The target was an AB hydrolase-1 domain-containing protein from Mycobacterium colombiense, possibly a single domain of it.

Target sequence: MMLLGHSFGAMVALQMAVRPPPMRLVGIDVSGVGTRYADAVLAKNPKTYVADELATRSTRGREDAVDPTPLRISPLPQREPYEALAWSSRVDAIAAAVTVPITITVGEHDRTWINSPEHLGALFVNAKSVALKVQPHSGHNISLGSAARTYHLQAIAFFDNCLIAQ

Starting minibinder: HGPEYLVVAYDSLEEAEDPEDNRLILTVNVYELEDGRLTQIWSKEVISTIISKSEAQVEEGVDKLLEFLETLA

Here is the predicted structure of the unmutated complex.
């Protein structure tokens, strides 16, 4: 079995890889994931979600129908759930449990993570191999845009090498 | 041994009229690799939650995927 995960899907893929799966895992390819969120991402996200501010506004908006104060807070400066934001506290233990080849790819212009490929790669201390890649001309959504085909071809080539190495 | 499998996990946003109702969707696709060809054999939205109200469902999503993979083992 081969695993491919992107962003939050990469976090889920890595967590599945260490449960372990019921069939032999031969390689992991993850993209758009790192160890520490950028300060701009952290400033926008967990406090707004966890503080119940949006839930309070929704409830108050219904109760305040006679005095319609508009909701001034967008529900999301960030689209990630709380567990995705908690990833930085969990990644060390998860990465250490991976024993198969892993490749890690981030977009050249991805601003979600601080020092993503090098810092994440260093945590895979028991992996059979660690490959680090920066996809040129790409943002966070590496499977979108003009570079998407190049990324997918590289993922196929990595998995073919994992199968040959059996 | 048996056929090889590729598991693909990715997230997406389902936008609503009210941004408070935006949904996080985690999709998992399972492909069977045979004779250099990938055939999709399973697809599920293993997480589907309103982000503003979400409690994380990562372990539940992993459990659903592992339950399917056990049928292939």
């Amino acid at each position: 079995m081969m695993l491919l995960g992107h962003s939050f899907g990469a976090m889920v893929a890595l967590q599945m890889a260490v449960r372990p799966p019921p069939m032999r895992l031969v390689g992991i390819d993850v993209s758009g994931v790192g160890t520490r969120y950028a300060d701009a991402v952290l400033a926008k996200n967990p406090k707004t979600y966890v503080a119940d501010e949006l839930a309070t506004r929704s409830t108050r908006g219904r109760e305040d129908a006679v005095d319609p104060t508009p909701l001034r807070i967008s529900p999301l400066p960030q689209r990630e759930p709380y567990e995705a934001l908690a990833w930085s506290s969990r990644v060390d233990a998860i990465a250490a449990a991976v024993t198969v080849p892993i490749t890690i790819t981030v977009g050249e212009h991805d601003r979600t993570w601080i020092n993503s490929p090098e810092h994440l790669g260093a945590l895979f201390v028991n992996a059979k191999s660690v490959a680090l890649k920066v996809q040129p001309h790409s943002g966070h959504n590496i499977s979108l845009g003009s570079a998407a085909r190049t990324y997918h071809l590289q993922a196929i080539a990595f998995f073919d090498n994992c199968l040959i190495a059996q | 041994h048996g056929p090889e499998y590729l598991v693909v996990a990715y997230d997406s946003l389902e936008e609503a009229e009210d941004p408070e109702d935006n949904r996080l969707i985690l999709t998992v696709n399972v492909y069977e690799l045979e004779d250099g060809r990938l055939t999709q054999i399973w697809s599920k939205e293993v997480i589907s939650t309103i982000i503003s109200k979400s409690e994380a469902q990562v372990e539940e999503g992993v459990d659903k995927l592992l339950e399917f993979l056990e049928t292939l083992a």

All structures and binding outcomes here are computed predictions, untested by experiment.

## Design 1

Tyrosine in place of Asp11 and leucine in place of Glu20: a much worse binder, as predicted. Asp11, on the binder's first strand, had hydrogen-bonded to the backbone of target Phe8. Tyrosine lay against Phe8 but lost that bond, a cost that Leu20's new loop contacts with target Pro46 and Gln78 may not have repaid. The starting design remained the template.

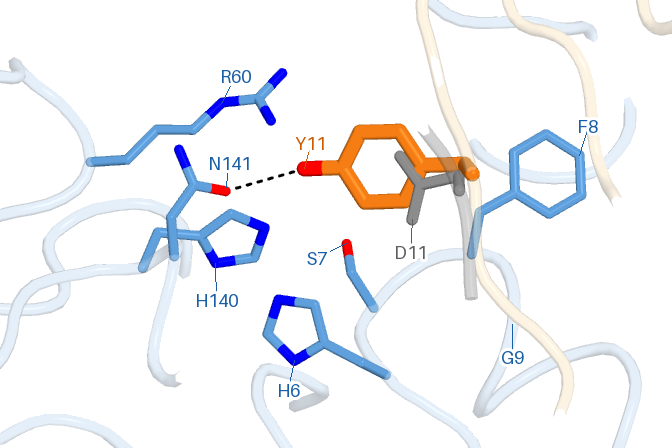
Tyrosine in place of Asp11 near target Ser7 and Phe8, with the old side chain gray, the new one orange and target residues blue. Each close-up shows one of several predicted models, with close polar atoms joined by dashes; the text follows the consensus of the predictions, so the two can differ.

## Design 2

Tried proline in place of Glu4 and alanine in place of Ser54; binding dropped, per model. Glu4 had formed a salt bridge with target Arg24 and a hydrogen bond to the backbone of target Met1. Proline, generally a poor strand residue, kept neither. Ala54 found target Phe8, but the binder shifted.

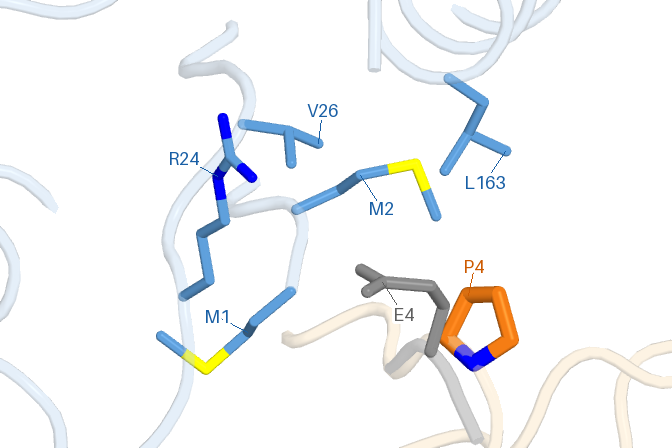
Proline in place of Glu4, near target Met1, Arg24 and Leu163.

## Design 3

The model suggested that leucine in place of Val62 and serine in place of Leu72 left affinity far lower. On the binder's helix, Leu62 still met target Met16 and Arg19, whereas Ser72 let go of target Met23. Losing that hydrophobic contact plausibly hurt, though the extra bulk at 62 may have too.

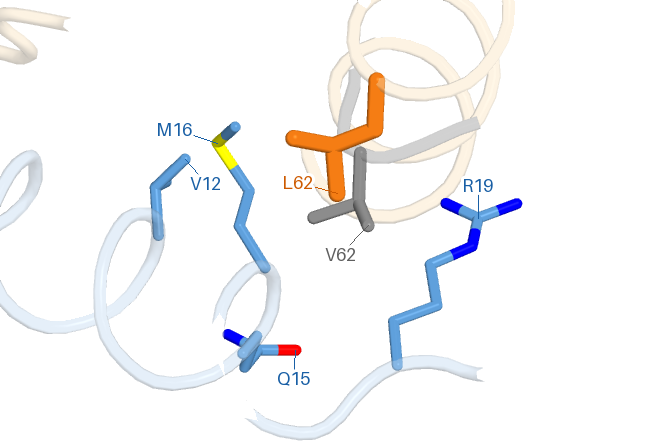
Leucine in place of Val62, near target Met16 and Arg19.

## Design 4

Histidine in place of Asp11 and phenylalanine in place of Leu26: a worse predicted binder. Like tyrosine, histidine missed the hydrogen bond to target Phe8. On the second strand, Phe26 kept target Val12 but lost Phe8, so both edits seemed to loosen the hold on that residue.

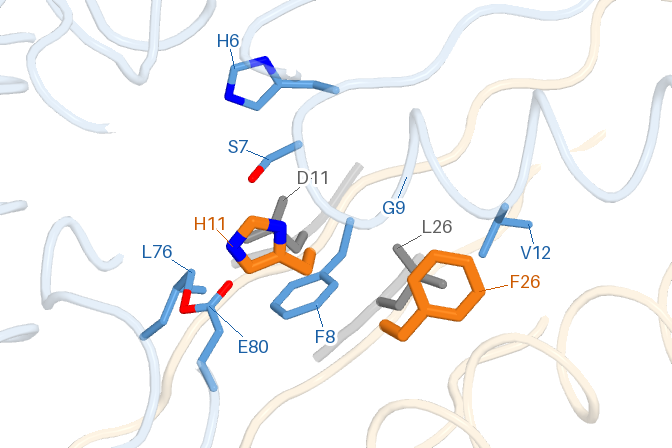
Histidine in place of Asp11 and phenylalanine in place of Leu26, around target Phe8 and Val12.

## Design 5

Tried alanine in place of both Leu6 and Leu26, with glycine in place of Ala9; modelled binding fell. Gly9 preserved the backbone pairing with target Leu4 and His6. But Ala6 no longer reached target Phe159, Ala26 only grazed target Phe8, and the binder moved. Strand pairing apparently needed side-chain support.

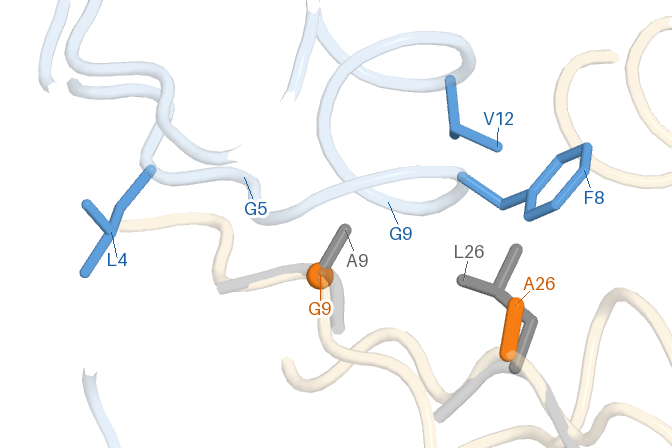
Glycine in place of Ala9 and alanine in place of Leu26, near target Leu4, Phe8 and Val12.

## Design 6

The model suggested that alanine in place of Val58 and asparagine in place of Leu65 sharply reduced affinity. Val58 had sat against target Phe8, Val12 and Glu83, and Leu65 against target Met16. Neither replacement held a contact and the binder shifted, suggesting that these nonpolar side chains had anchored its helix.

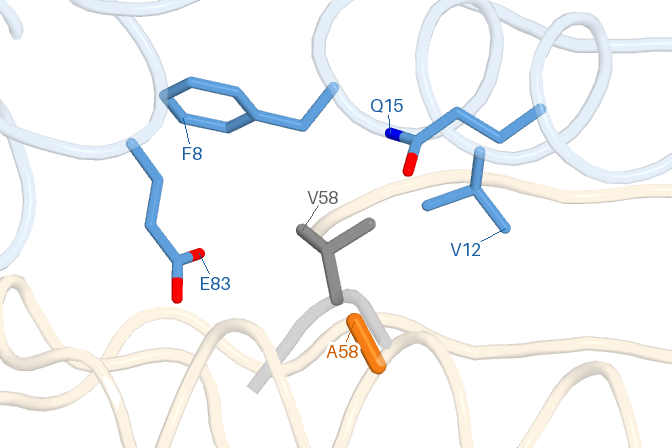
Alanine in place of Val58, near target Phe8, Val12 and Glu83.

## Design 7

Isoleucine in place of both Lys53 and Val58: a better predicted binder. Lys53 had been an idle loop residue, while Ile53 rested on target Phe8. Ile58 retained target Phe8 and Val12 and exchanged Glu83 for Met11. As the binder resettled, its Glu55 formed a salt bridge with target Arg90. Fuller cover of the hydrophobic patch probably helped, though neither edit could be credited alone. This became the template.

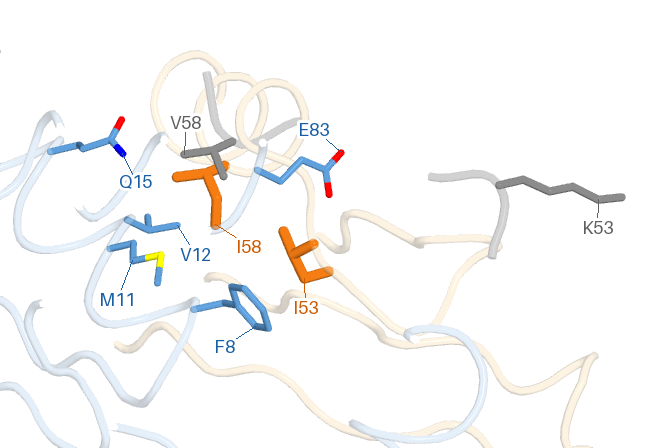
Isoleucine in place of Lys53 and Val58, near target Phe8, Met11 and Val12.

## Design 8

Tried leucine in place of Val28 and lysine in place of Leu65; binding dropped steeply, per model. Position 28 only brushed target Val12 either way. The likelier cause was the charged Lys65, which gave up leucine's hydrophobic contact with target Met16, as did binder Leu69 nearby.

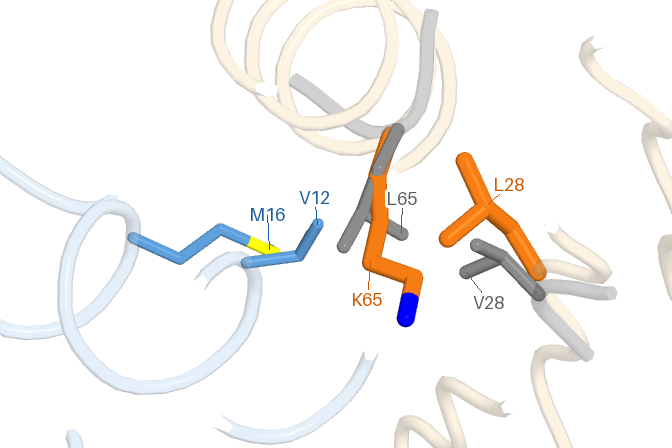
Leucine in place of Val28 and lysine in place of Leu65, near target Val12 and Met16.

## Design 9

The model suggested that glycine in place of Glu55 and valine in place of Ile58 lowered affinity. Glycine removed the salt bridge to target Arg90 and may have destabilized the helix. Valine still touched target Met11 and Val12 but fell short of Phe8.

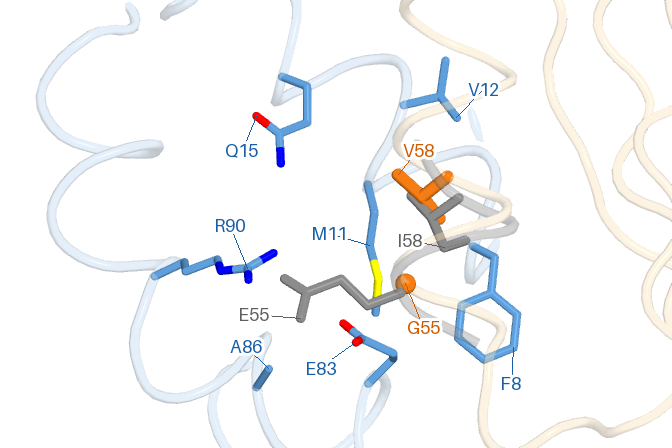
Glycine in place of Glu55 and valine in place of Ile58, near target Phe8, Met11 and Arg90.

## Design 10

Tyrosine in place of Glu55, aspartate in place of Val62 and phenylalanine in place of Leu65: a far worse predicted binder. All three positions disengaged as the binder moved. Val62 had nestled among target Val12, Gln15, Met16 and Arg19, where a partly buried carboxylate would probably be costly. Phe65 lost target Met16 despite being hydrophobic.

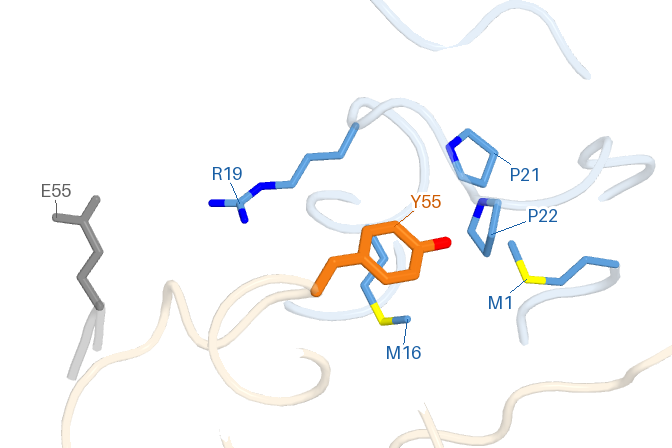
Tyrosine in place of Glu55, with the old binder laid onto the new pose and target Met16, Arg19 and Pro22 drawn.

## Design 11

Tried tyrosine in place of Val7 and glutamate in place of both Ala9 and Asp11; computed binding fell sharply. The strand pairing survived, Tyr7 reached target Met16, and Glu9 traded target Val12 for Ala13. The contacts offered little explanation, though a charge at 9 may have suited this nonpolar surface poorly.

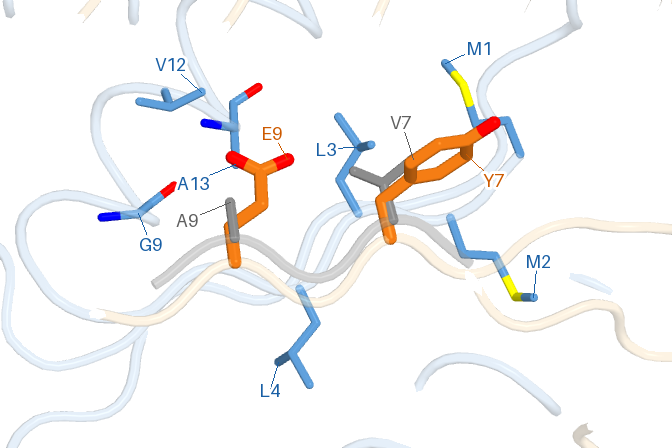
Tyrosine in place of Val7 and glutamate in place of Ala9, near target Leu3, Val12 and Ala13.

## Design 12

The model suggested that serine in place of both Glu55 and Ile58, with alanine in place of Leu72, left affinity much lower. Ser55 lost target Arg90, Ser58 lost the grip on target Phe8 and Met11, and Ala72 released target Met23. The smaller side chains presumably left both ends of the helix poorly anchored.

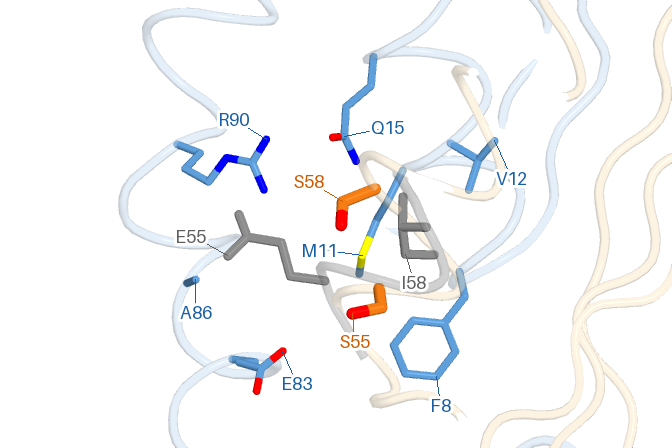
Serine in place of Glu55 and Ile58, near target Phe8, Met11 and Arg90.

## Design 13

Alanine in place of Glu4 and glutamate in place of Asp11: a weaker binder in the model. Glu11 reproduced the template's hydrogen bonds to target Ser7 and Phe8. Ala4 lost the bond to target Met1 and scarcely reached Leu163. That was the more visible loss, although a penalty for lengthening residue 11 remained possible.

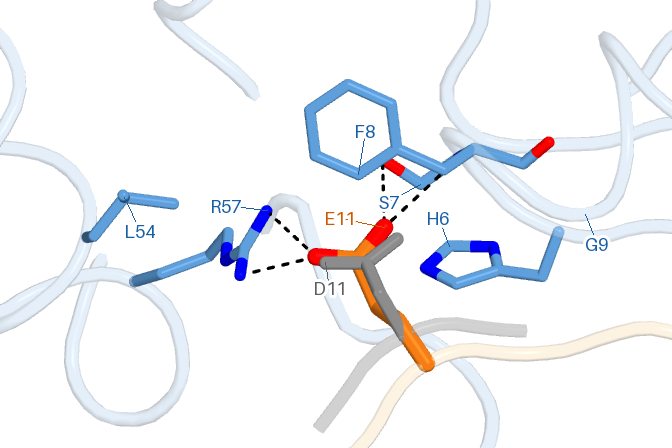
Glutamate in place of Asp11, near target Ser7 and Phe8.

## Design 14

Tried glutamine in place of Ala9, phenylalanine in place of Tyr10 and histidine in place of Leu33; binding dropped heavily, per model. Position 10 stayed peripheral, and His33 gained contact with target Met2 and Leu163. Gln9 swapped target Val12 for Ala13, and its bulk may have caused the shift that broke binder Asp11's bond to target Phe8.

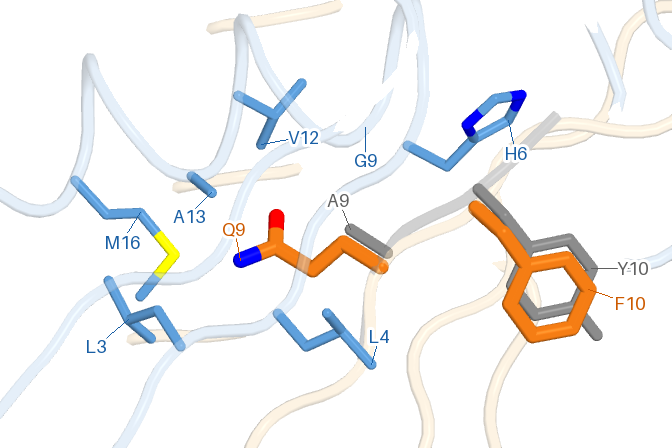
Glutamine in place of Ala9 and phenylalanine in place of Tyr10, near target His6, Val12 and Ala13.

## Design 15

The model suggested that leucine in place of Val7, tyrosine in place of Ala9 and phenylalanine in place of Val62 greatly weakened affinity. Leu7 and Tyr9 both reached target Met16, and Phe62 kept valine's partners. Yet the binder moved, and its Ile58 came off target Phe8 and Met11. The larger side chains probably crowded an already filled space.

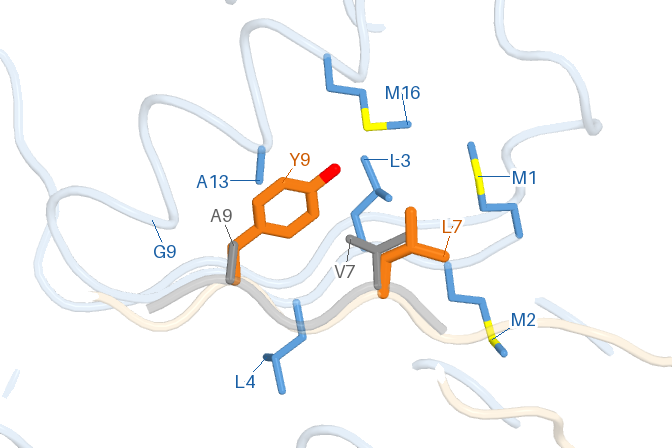
Leucine in place of Val7 and tyrosine in place of Ala9, near target Leu3, Ala13 and Met16.

## Design 16

Aspartate in place of Gly2, leucine in place of Ile51 and glutamine in place of Glu55: a better predicted binder. Asp2 stayed clear of the target. Ile51 had merely skimmed the surface, whereas Leu51 paired its backbone with target Pro46 and lay against Lys47, Thr48 and Val50. Gln55 gave up the salt bridge but stayed on target Arg90 and hydrogen-bonded to target Gln15 and, through backbone, Glu83. Either new attachment could have helped, and all three edits were kept.

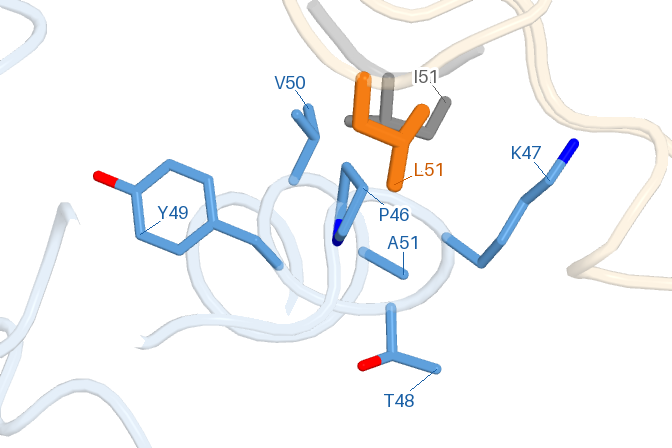
Leucine in place of Ile51, beside target Pro46, Lys47, Thr48 and Val50.

## What the target wants

Design 16, which also carried Ile53 and Ile58, was the best overall, with a confidently modelled interface and predicted binding far above the start.

Final sequence: HDPEYLVVAYDSLEEAEDPEDNRLILTVNVYELEDGRLTQIWSKEVISTILSISQAQIEEGVDKLLEFLETLA

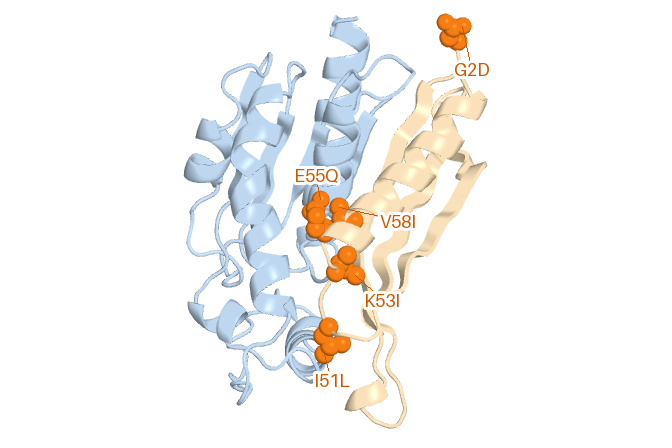
The final complex, with the target pale blue, the binder pale orange and side chains that differ from the start as orange spheres.

The predictions favored a binder strand paired with target Met2, Leu4 and His6, carrying leucine at 6 and compact residues at 7 and 9. At its ends, they favored Glu4 and Asp11, which hydrogen-bonded to the target's backbone.

Over the target's Phe8, Met11, Val12, Met16 and Met23, they favored aliphatic binder side chains: Leu26, Ile53, Ile58, Val62, Leu65 and Leu72. At the edge, they favored binder Leu51 along the target's Pro46 loop, and a long polar residue at 55 facing target Arg90.

Designs fared worse in the model when they shrank the hydrophobic anchors, made them polar or charged, enlarged positions 7, 9 or 62, or put a ring at 11. Because the edits always came in groups, each single-position preference remains an inference.